Mutational analysis of a nanobody designed against an Actinomycetota DUF1330 protein

The target was a DUF1330 domain-containing protein from Actinomycetota, or possibly one domain of it: MATLVVLSTPRVGEEEALQTYVQQVMPLLVGAGGTVVKRVGITDVVAGSPGPGFVFVMDFEKVTTIQDVFRSPAYAALIPVRDRGFERMEILITEDLPSTGG

The starting binder was a nanobody (VHH): QVQLVESGGGLVQAGGSLRLSCAASGAAFSIDWFTWFRQAPGKEREFVAAVQWTTGTTTYLPSVKGRFTISRDNAKNTVYLQMSSLKPEDTAVYYCGGFRFSPGDPFDFSVYWGQGTQVTVSS

Modelled complex:
């Protein structure tokens, strides 16, 4: 089981580009088998500097599935509109940690 | 109440062609993107193609680009996938999907799926 975690800060005044990016990337992610786990707004930052914005979490079967989406030409075509719509974006590919019983 | 119904699947020889249809009903005018996905036995579901309903903008899986064409017919609320130069590795159940995005929250969306149509490409 693998998990995509995205921390993002929208760029003020670029709501159209943000909407375009989200509407175009979601079919790629859902189509690869991603399931939305959580989407939340950041209210407070206790420590660190992620910036204001959102946290978005999706589960996938394998790490390589997520990697293939973000390495695809279809995703590459979205990078300009992503960078226009978001001031900051951190895209993290993770996998389950081993059980402590082992 | 959005309902998507696929048709046009079947058995075809390698090198052949098929046209899949996805007929939309209910509140289908609220769908922003129509998509085709496929899933072969024992494989993950794979994105194939998408079309934005209002603009006609299209996106393709690289391995099908040039062989498959997604299109729309606004008058019939129908999306098509024209498949040509078919290969045995294209064998899968093909699913039509629809995405509706909430105007106030870009990460809040609804997904609608059809039941799927089987495409089998023989050697």
């Amino acid at each position: 089981m693998a998990t995509l975690v995205v921390l993002s800060t929208p760029r003020v005044g670029e709501e159209e580009a943000l909407q375009t990016y989200v509407q175009q990337v979601m079919p790629l992610l859902v189509g690869a088998g991603g399931t939305v786990v959580k989407r939340v707004g950041i209210t407070d930052v206790v420590a660190g500097s992620p910036g204001p914005g959102f946290v978005f979490v999706m589960d996938f079967e394998k790490v390589t599935t997520i990697q293939d989406v973000f390495r695809s030409p279809a995703y590459a075509a979205l990078i300009p509109v992503r960078d226009r719509g978001f001031e900051r974006m951190e895209i993290l590919i993770t996998e389950d940690l081993p059980s402590t019983g082992g | 109440q959005v309902q998507l119904v696929e048709s046009g699947g079947g058995l075809v020889q390698a090198g052949g062609s098929l046209r899949l249809s996805c007929a939309a009903s209910g509140a289908a005018f609220s769908i922003d993107w129509f998509t085709w996905f496929r899933q072969a036995p024992g494989k993950e579901r794979e994105f194939v193609a998408a079309v934005q309903w209002t603009t006609g903008t299209t996106t393709y899986l690289p391995s099908v680009k040039g062989r498959f064409t997604i299109s729309r017919d606004n008058a019939k609320n129908t999306v098509y996938l024209q498949m040509s130069s078919l290969k045995p590795e294209d064998t899968a159940v093909y699913y039509c999907g629809g995405f509706r995005f909430s105007p106030g929250d870009p990460f809040d969306f609804s997904v609608y799926w059809g039941q799927g149509t089987q495409v089998t490409v023989s050697s």

The site centred on a helical stretch of the target from Thr20 to Gly31, with neighbouring strand residues. From the binder's CDR3, Phe99, Phe101, Phe107 and Phe109 covered a largely nonpolar surface that included target Val22, Met26, Pro27, Val30, Val36 and Phe56. Trp33 of CDR1 lay against the polar target residues Gln23 and Gln24, while framework Phe37 and Phe47 met target Gly31 and Leu28, respectively. Residues are numbered sequentially along each chain, not by an antibody scheme. All structures and effects reported here were computed with a structural model and, though plausible, have not been tested experimentally.

In round 1, Asp32→Ser in CDR1 was predicted to diminish binding. Asp32 had made no consistent contact with the target, yet with serine the nanobody could not be placed reliably. The contacts did not explain the loss, and the starting design remained the running best.

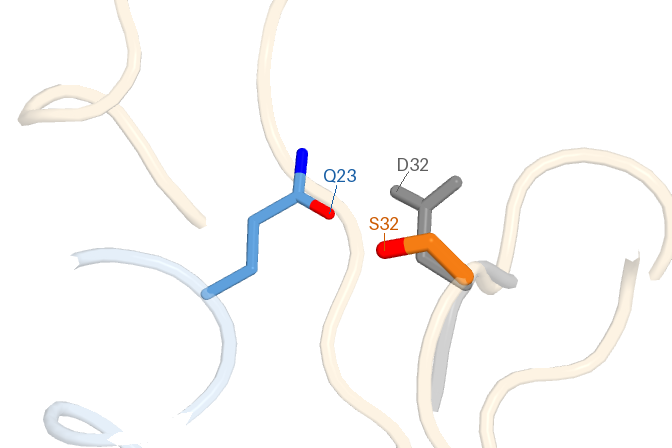
Binder Asp32→Ser is shown near target Gln23, with the old side chain in gray, the new one in orange and the target's residues in blue. In every panel, a dashed line is a polar contact in that particular model; the text goes by what most predictions agree on, which may be fewer bonds.

Round 2 tested Phe101→Leu/Phe109→Val in CDR3, and the pair was predicted to be deleterious. Phe101 had rested on target Gln23 and Met26, and Phe109 on target Met26, Val30 and Val36. The mutant gave no dependable complex. Its smaller side chains may have left too much nonpolar surface uncovered, but neither mutation could be blamed alone, and both were discarded.

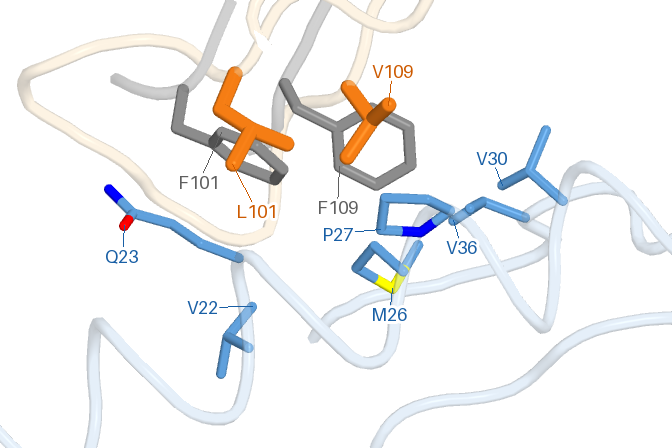
Binder Phe101→Leu/Phe109→Val is shown with target Val22, Gln23, Met26, Pro27, Val30 and Val36.

In round 3, Phe107→Trp in CDR3 was predicted to boost binding and was kept. Tryptophan retained the contacts with target Val22, Met26, Arg39 and Phe56 and also reached Phe86, although a backbone hydrogen bond to Arg39 disappeared. Binder Arg45 and Trp113 also came against target Gly31. The larger indole ring probably filled this hydrophobic region between helix and strands more completely.

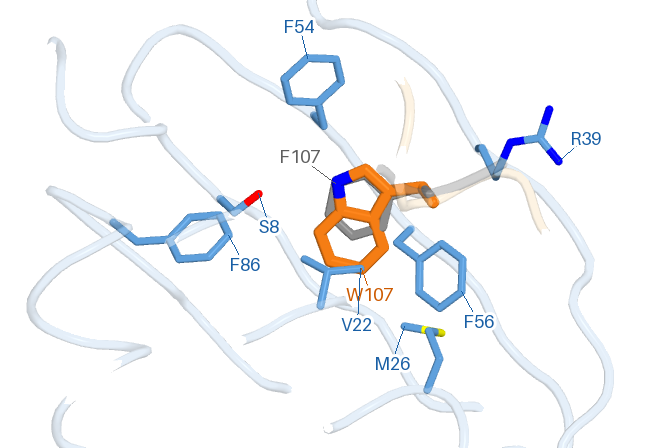
Binder Phe107→Trp is shown among target Ser8, Val22, Met26, Arg39, Phe54, Phe56 and Phe86.

Trp33→Thr in CDR1, tested in round 4, came out ahead in the prediction and joined the running best. Threonine gave up the ring's packing against target Gln23 and Gln24 but still hydrogen-bonded to Gln23. Binder Gln52 gained hydrogen bonds to both glutamines and a contact with target Thr20, suggesting that removing bulk let CDR2 approach the helix. The advantage came even though binder Glu44 lost its bonds to target Lys62 and Thr65, and binder Pro106 lost contact with target Gln19.

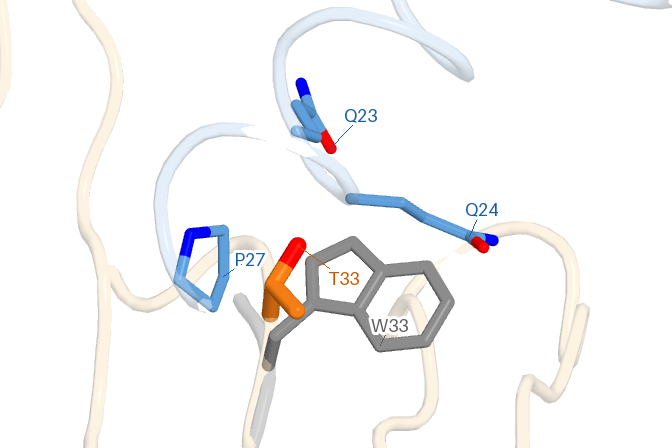
Binder Trp33→Thr is shown beside target Gln23, Gln24 and Pro27.

Round 5 introduced Thr57→Gly in CDR2, which was predicted to be neutral. Threonine had only grazed target Gln24, and glycine made no lasting contact, so there was apparently little to lose. Elsewhere, binder Thr33 lost its hydrogen bond to target Gln23, and binder Glu44 came near the similarly charged target Glu61. The running best was unchanged.

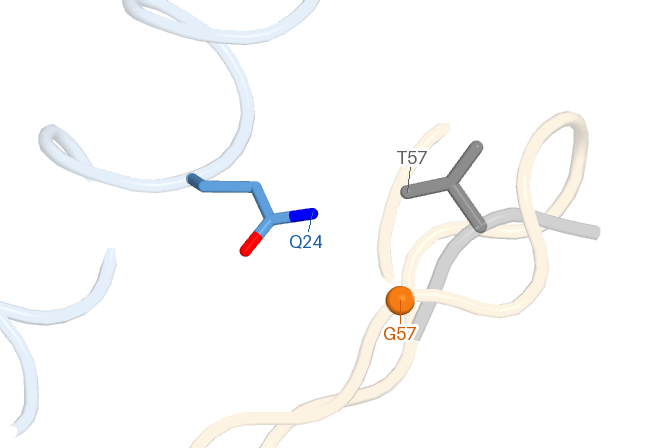
Binder Thr57→Gly is shown with target Gln24.

With Gln52→Leu in CDR2, the round 6 design was more likely to bind, by the model, and became the running best. Leucine lay against target Thr20, Gln23 and Gln24 as glutamine had, but without its hydrogen bonds. Binder Thr33 now bonded to the backbone of target Gln23. Exposed hydrogen bonds compete with water and often contribute little, so nonpolar packing against the carbon atoms of these polar residues may have been worth more.

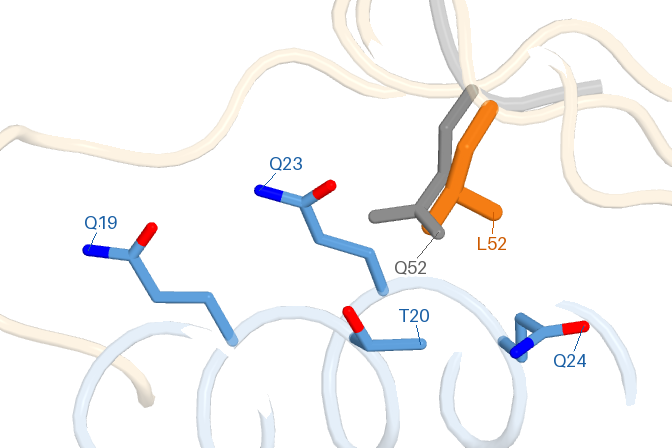
Binder Gln52→Leu is shown with target Gln19, Thr20, Gln23 and Gln24.

Round 7 applied Asp32→Ser to this newer background, where it was predicted to be harmful and was dropped. Both side chains made only marginal contact with target Gln23, so the contacts again offered no explanation. The aspartate might have helped to shape CDR1.

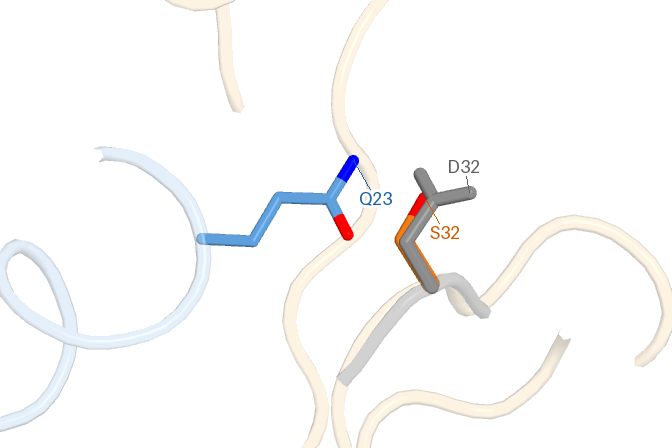
Binder Asp32→Ser is shown beside target Gln23.

In round 8, Val111→Leu in CDR3 was predicted to be beneficial and was carried forward. Valine had made no stable contact, and leucine just brushed target Val30. Other binder residues gained more: Phe37 met target Val30, Phe47 met target Pro27, and Phe99 met target Met26. The longer side chain may have acted indirectly, settling these rings against the helix.

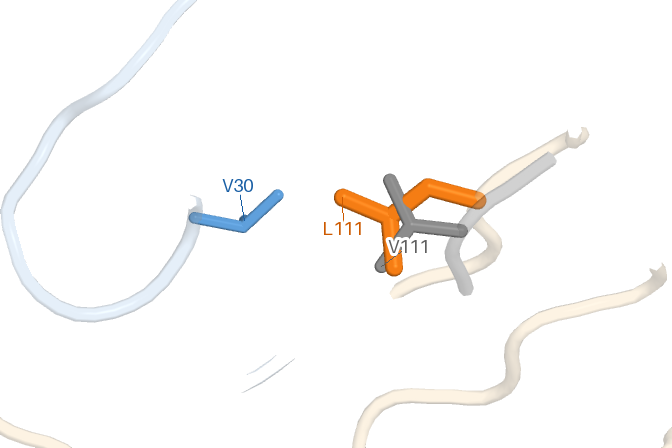
Binder Val111→Leu is shown near target Val30.

Phe99→Tyr in CDR3, the mutation of round 9, was predicted to diminish binding sharply and was rejected. Tyrosine stayed on target Pro27 and Val30 but lost Met26, and binder Thr35 parted from target Pro27. The added hydroxyl probably fitted poorly in this tight, nonpolar part of the interface, where burying a polar group would be costly.

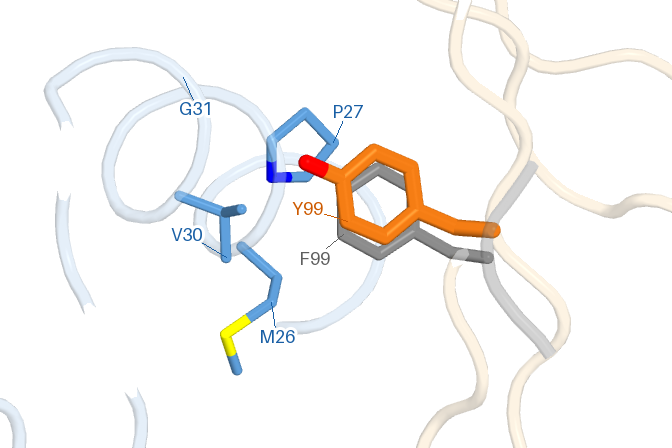
Binder Phe99→Tyr is shown with target Met26, Pro27, Val30 and Gly31.

Round 10 tested Phe99→Trp, which came out behind the running best in the prediction. Tryptophan preserved the contacts with target Met26, Pro27 and Val30. However, binder Thr33 lost its hydrogen bond to the target Gln23 backbone, and binder Phe37 separated from target Val30. The bulkier ring seemed to fit at the expense of other contacts, and Phe99 was retained.

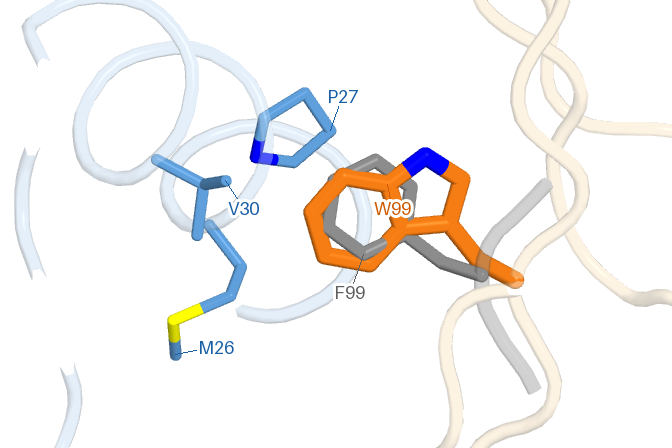
Binder Phe99→Trp is shown with target Met26, Pro27 and Val30.

In round 11, Phe109→Met in CDR3 was predicted to be strongly deleterious and was not kept. Phenylalanine had spanned target Met26, Val30 and Val36, whereas methionine held only Met26. Binder Trp107 gained a backbone hydrogen bond to target Arg39 but lost contact with target Met89. Hydrophobicity alone was apparently insufficient here, as a thin, flexible chain did not cover the same surface as a flat ring.

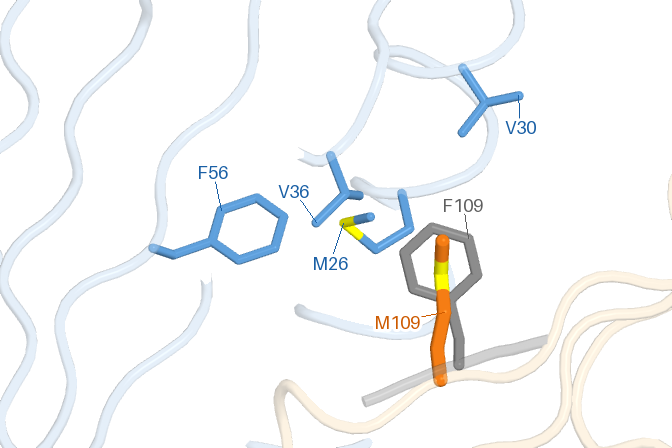
Binder Phe109→Met is shown with target Met26, Val30, Val36 and Phe56.

Phe101→Trp in CDR3 made the round 12 design much less likely to bind, by the model, and the running best stood. Either ring contacted target Val22, Gln23 and Met26. With tryptophan, however, binder Thr33 no longer bonded to the target Gln23 backbone, and binder Phe109 lost target Val30. As at position 99, extra bulk may have shifted the binder on the helix.

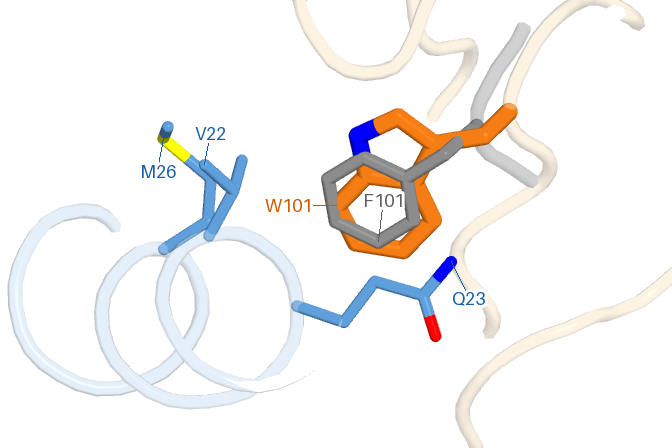
Binder Phe101→Trp is shown beside target Val22, Gln23 and Met26.

Round 13 combined Thr54→Lys/Thr57→Gly in CDR2, a pair that was predicted to be helpful and was adopted. Position 54 had no persistent target contact before or after, and position 57 only skimmed target Gln24 in both designs. New contacts arose between binder Asp32 and target Gln23 and between binder Ala50 and target Pro27, perhaps through a small adjustment of the loop. Thr57→Gly had been predicted to be harmless alone, but on an earlier background, so the gain could not be assigned to either mutation.

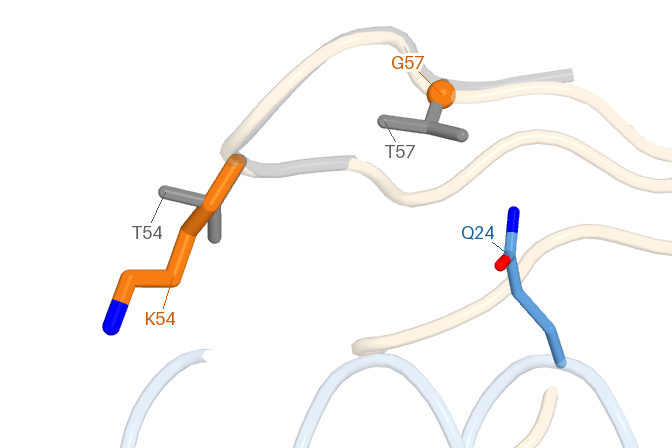
Binder Thr54→Lys/Thr57→Gly is shown with target Gln24.

In round 14, Phe109→Val came out far behind in the prediction and was discarded. Valine made only glancing contact with target Met26 and Val36 and no longer reached Val30. Binder Trp107 also lost target Met26, although it gained a backbone hydrogen bond to target Arg39. Together with the methionine result, this suggested that position 109 needed the breadth of an aromatic ring to bridge helix and strand.

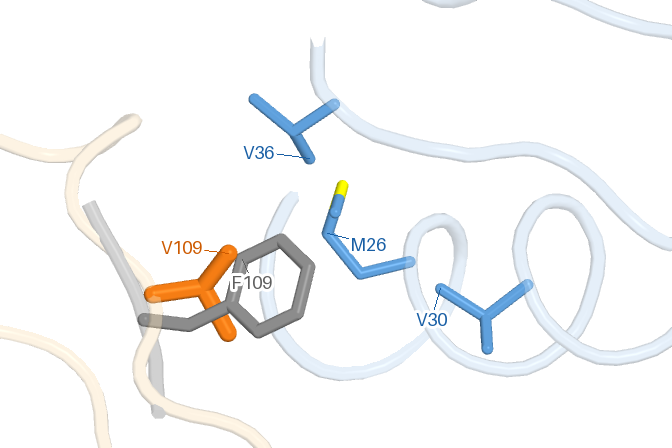
Binder Phe109→Val is shown with target Met26, Val30 and Val36.

Round 15 paired CDR1 and CDR2 mutations, Asp32→Val/Thr59→Ser, and the combination was predicted to be very harmful. Valine contacted target Gln23 as aspartate had, while serine lost threonine's faint contacts with target Gln24, Leu28 and Ala74. Binder Ala50 left target Pro27, and binder Leu52 left target Thr20. CDR2 may have sat less snugly, but the effects of the two mutations could not be separated, and neither was kept.

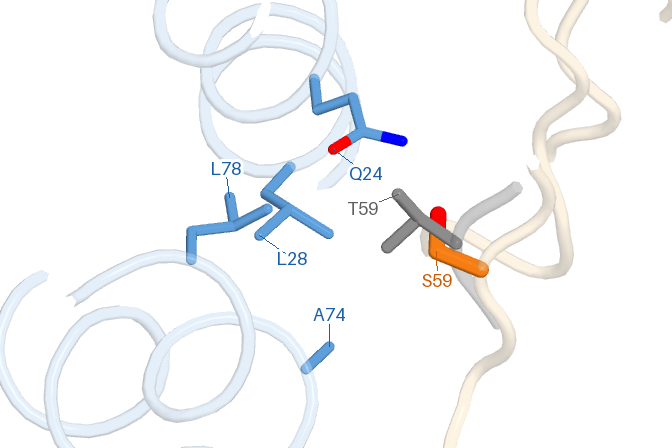
Binder Thr59→Ser is shown with target Gln24, Leu28, Ala74 and Leu78.

In round 16, Leu52→Tyr/Gly57→Leu in CDR2 was predicted to diminish binding greatly and was rejected. Tyrosine remained against target Gln23 and Gln24 and hydrogen-bonded to the Gln24 backbone, but lost Thr20. Binder Leu57, like glycine, only grazed target Gln24. Binder Ala50 lost target Pro27, while framework Arg45 and Glu46 formed hydrogen bonds to the target backbone at Val30 and Gly31. The combined bulk may have tilted the nanobody, with the new bonds failing to compensate.

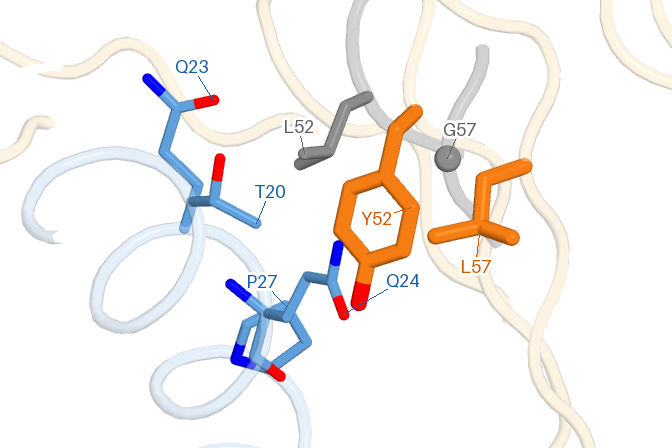
Binder Leu52→Tyr/Gly57→Leu is shown with target Thr20, Gln23, Gln24 and Pro27.

The best design overall was that of round 13, which carried Trp33→Thr/Gln52→Leu/Thr54→Lys/Thr57→Gly/Phe107→Trp/Val111→Leu. It came out far ahead of the starting nanobody in the prediction, and its interface was modelled with confidence.

Its sequence was: QVQLVESGGGLVQAGGSLRLSCAASGAAFSIDTFTWFRQAPGKEREFVAAVLWKTGGTTYLPSVKGRFTISRDNAKNTVYLQMSSLKPEDTAVYYCGGFRFSPGDPWDFSLYWGQGTQVTVSS

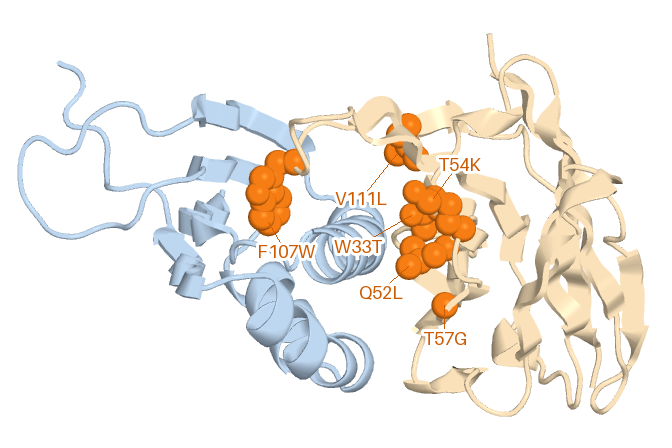
The whole final complex is shown with the target in pale blue, the binder in pale orange and the side chains that differ from the start as orange spheres.

Taken together, the predictions favored a binder with an aromatic CDR3 spread over the nonpolar surface around target Met26. Tryptophan was preferred at binder position 107, where in the final model it contacted target Val6, Val22, Met26, Phe54, Phe56, Phe86 and Met89 and hydrogen-bonded to Ser8. Phenylalanine was preferred over every alternative tried at binder positions 99, 101 and 109, with leucine favored at 111. Binder Asp105 and Asp108 formed salt bridges with target Arg39, and framework Phe37 and Phe47 lay against the helix, although these positions were not varied.

Opposite target Gln23 and Gln24, the predictions favored a compact binder surface, with aspartate at 32, a small threonine at 33 and a nonpolar leucine at 52, together with the pair Lys54 and Gly57. They disfavored a hydroxyl on the ring at 99, larger rings at 99 or 101, methionine or valine at 109, serine at 32, the pair Val32 and Ser59, and the joint enlargement of 52 and 57. Across the series, close packing along the target helix was a better guide to predicted binding than added hydrogen bonds.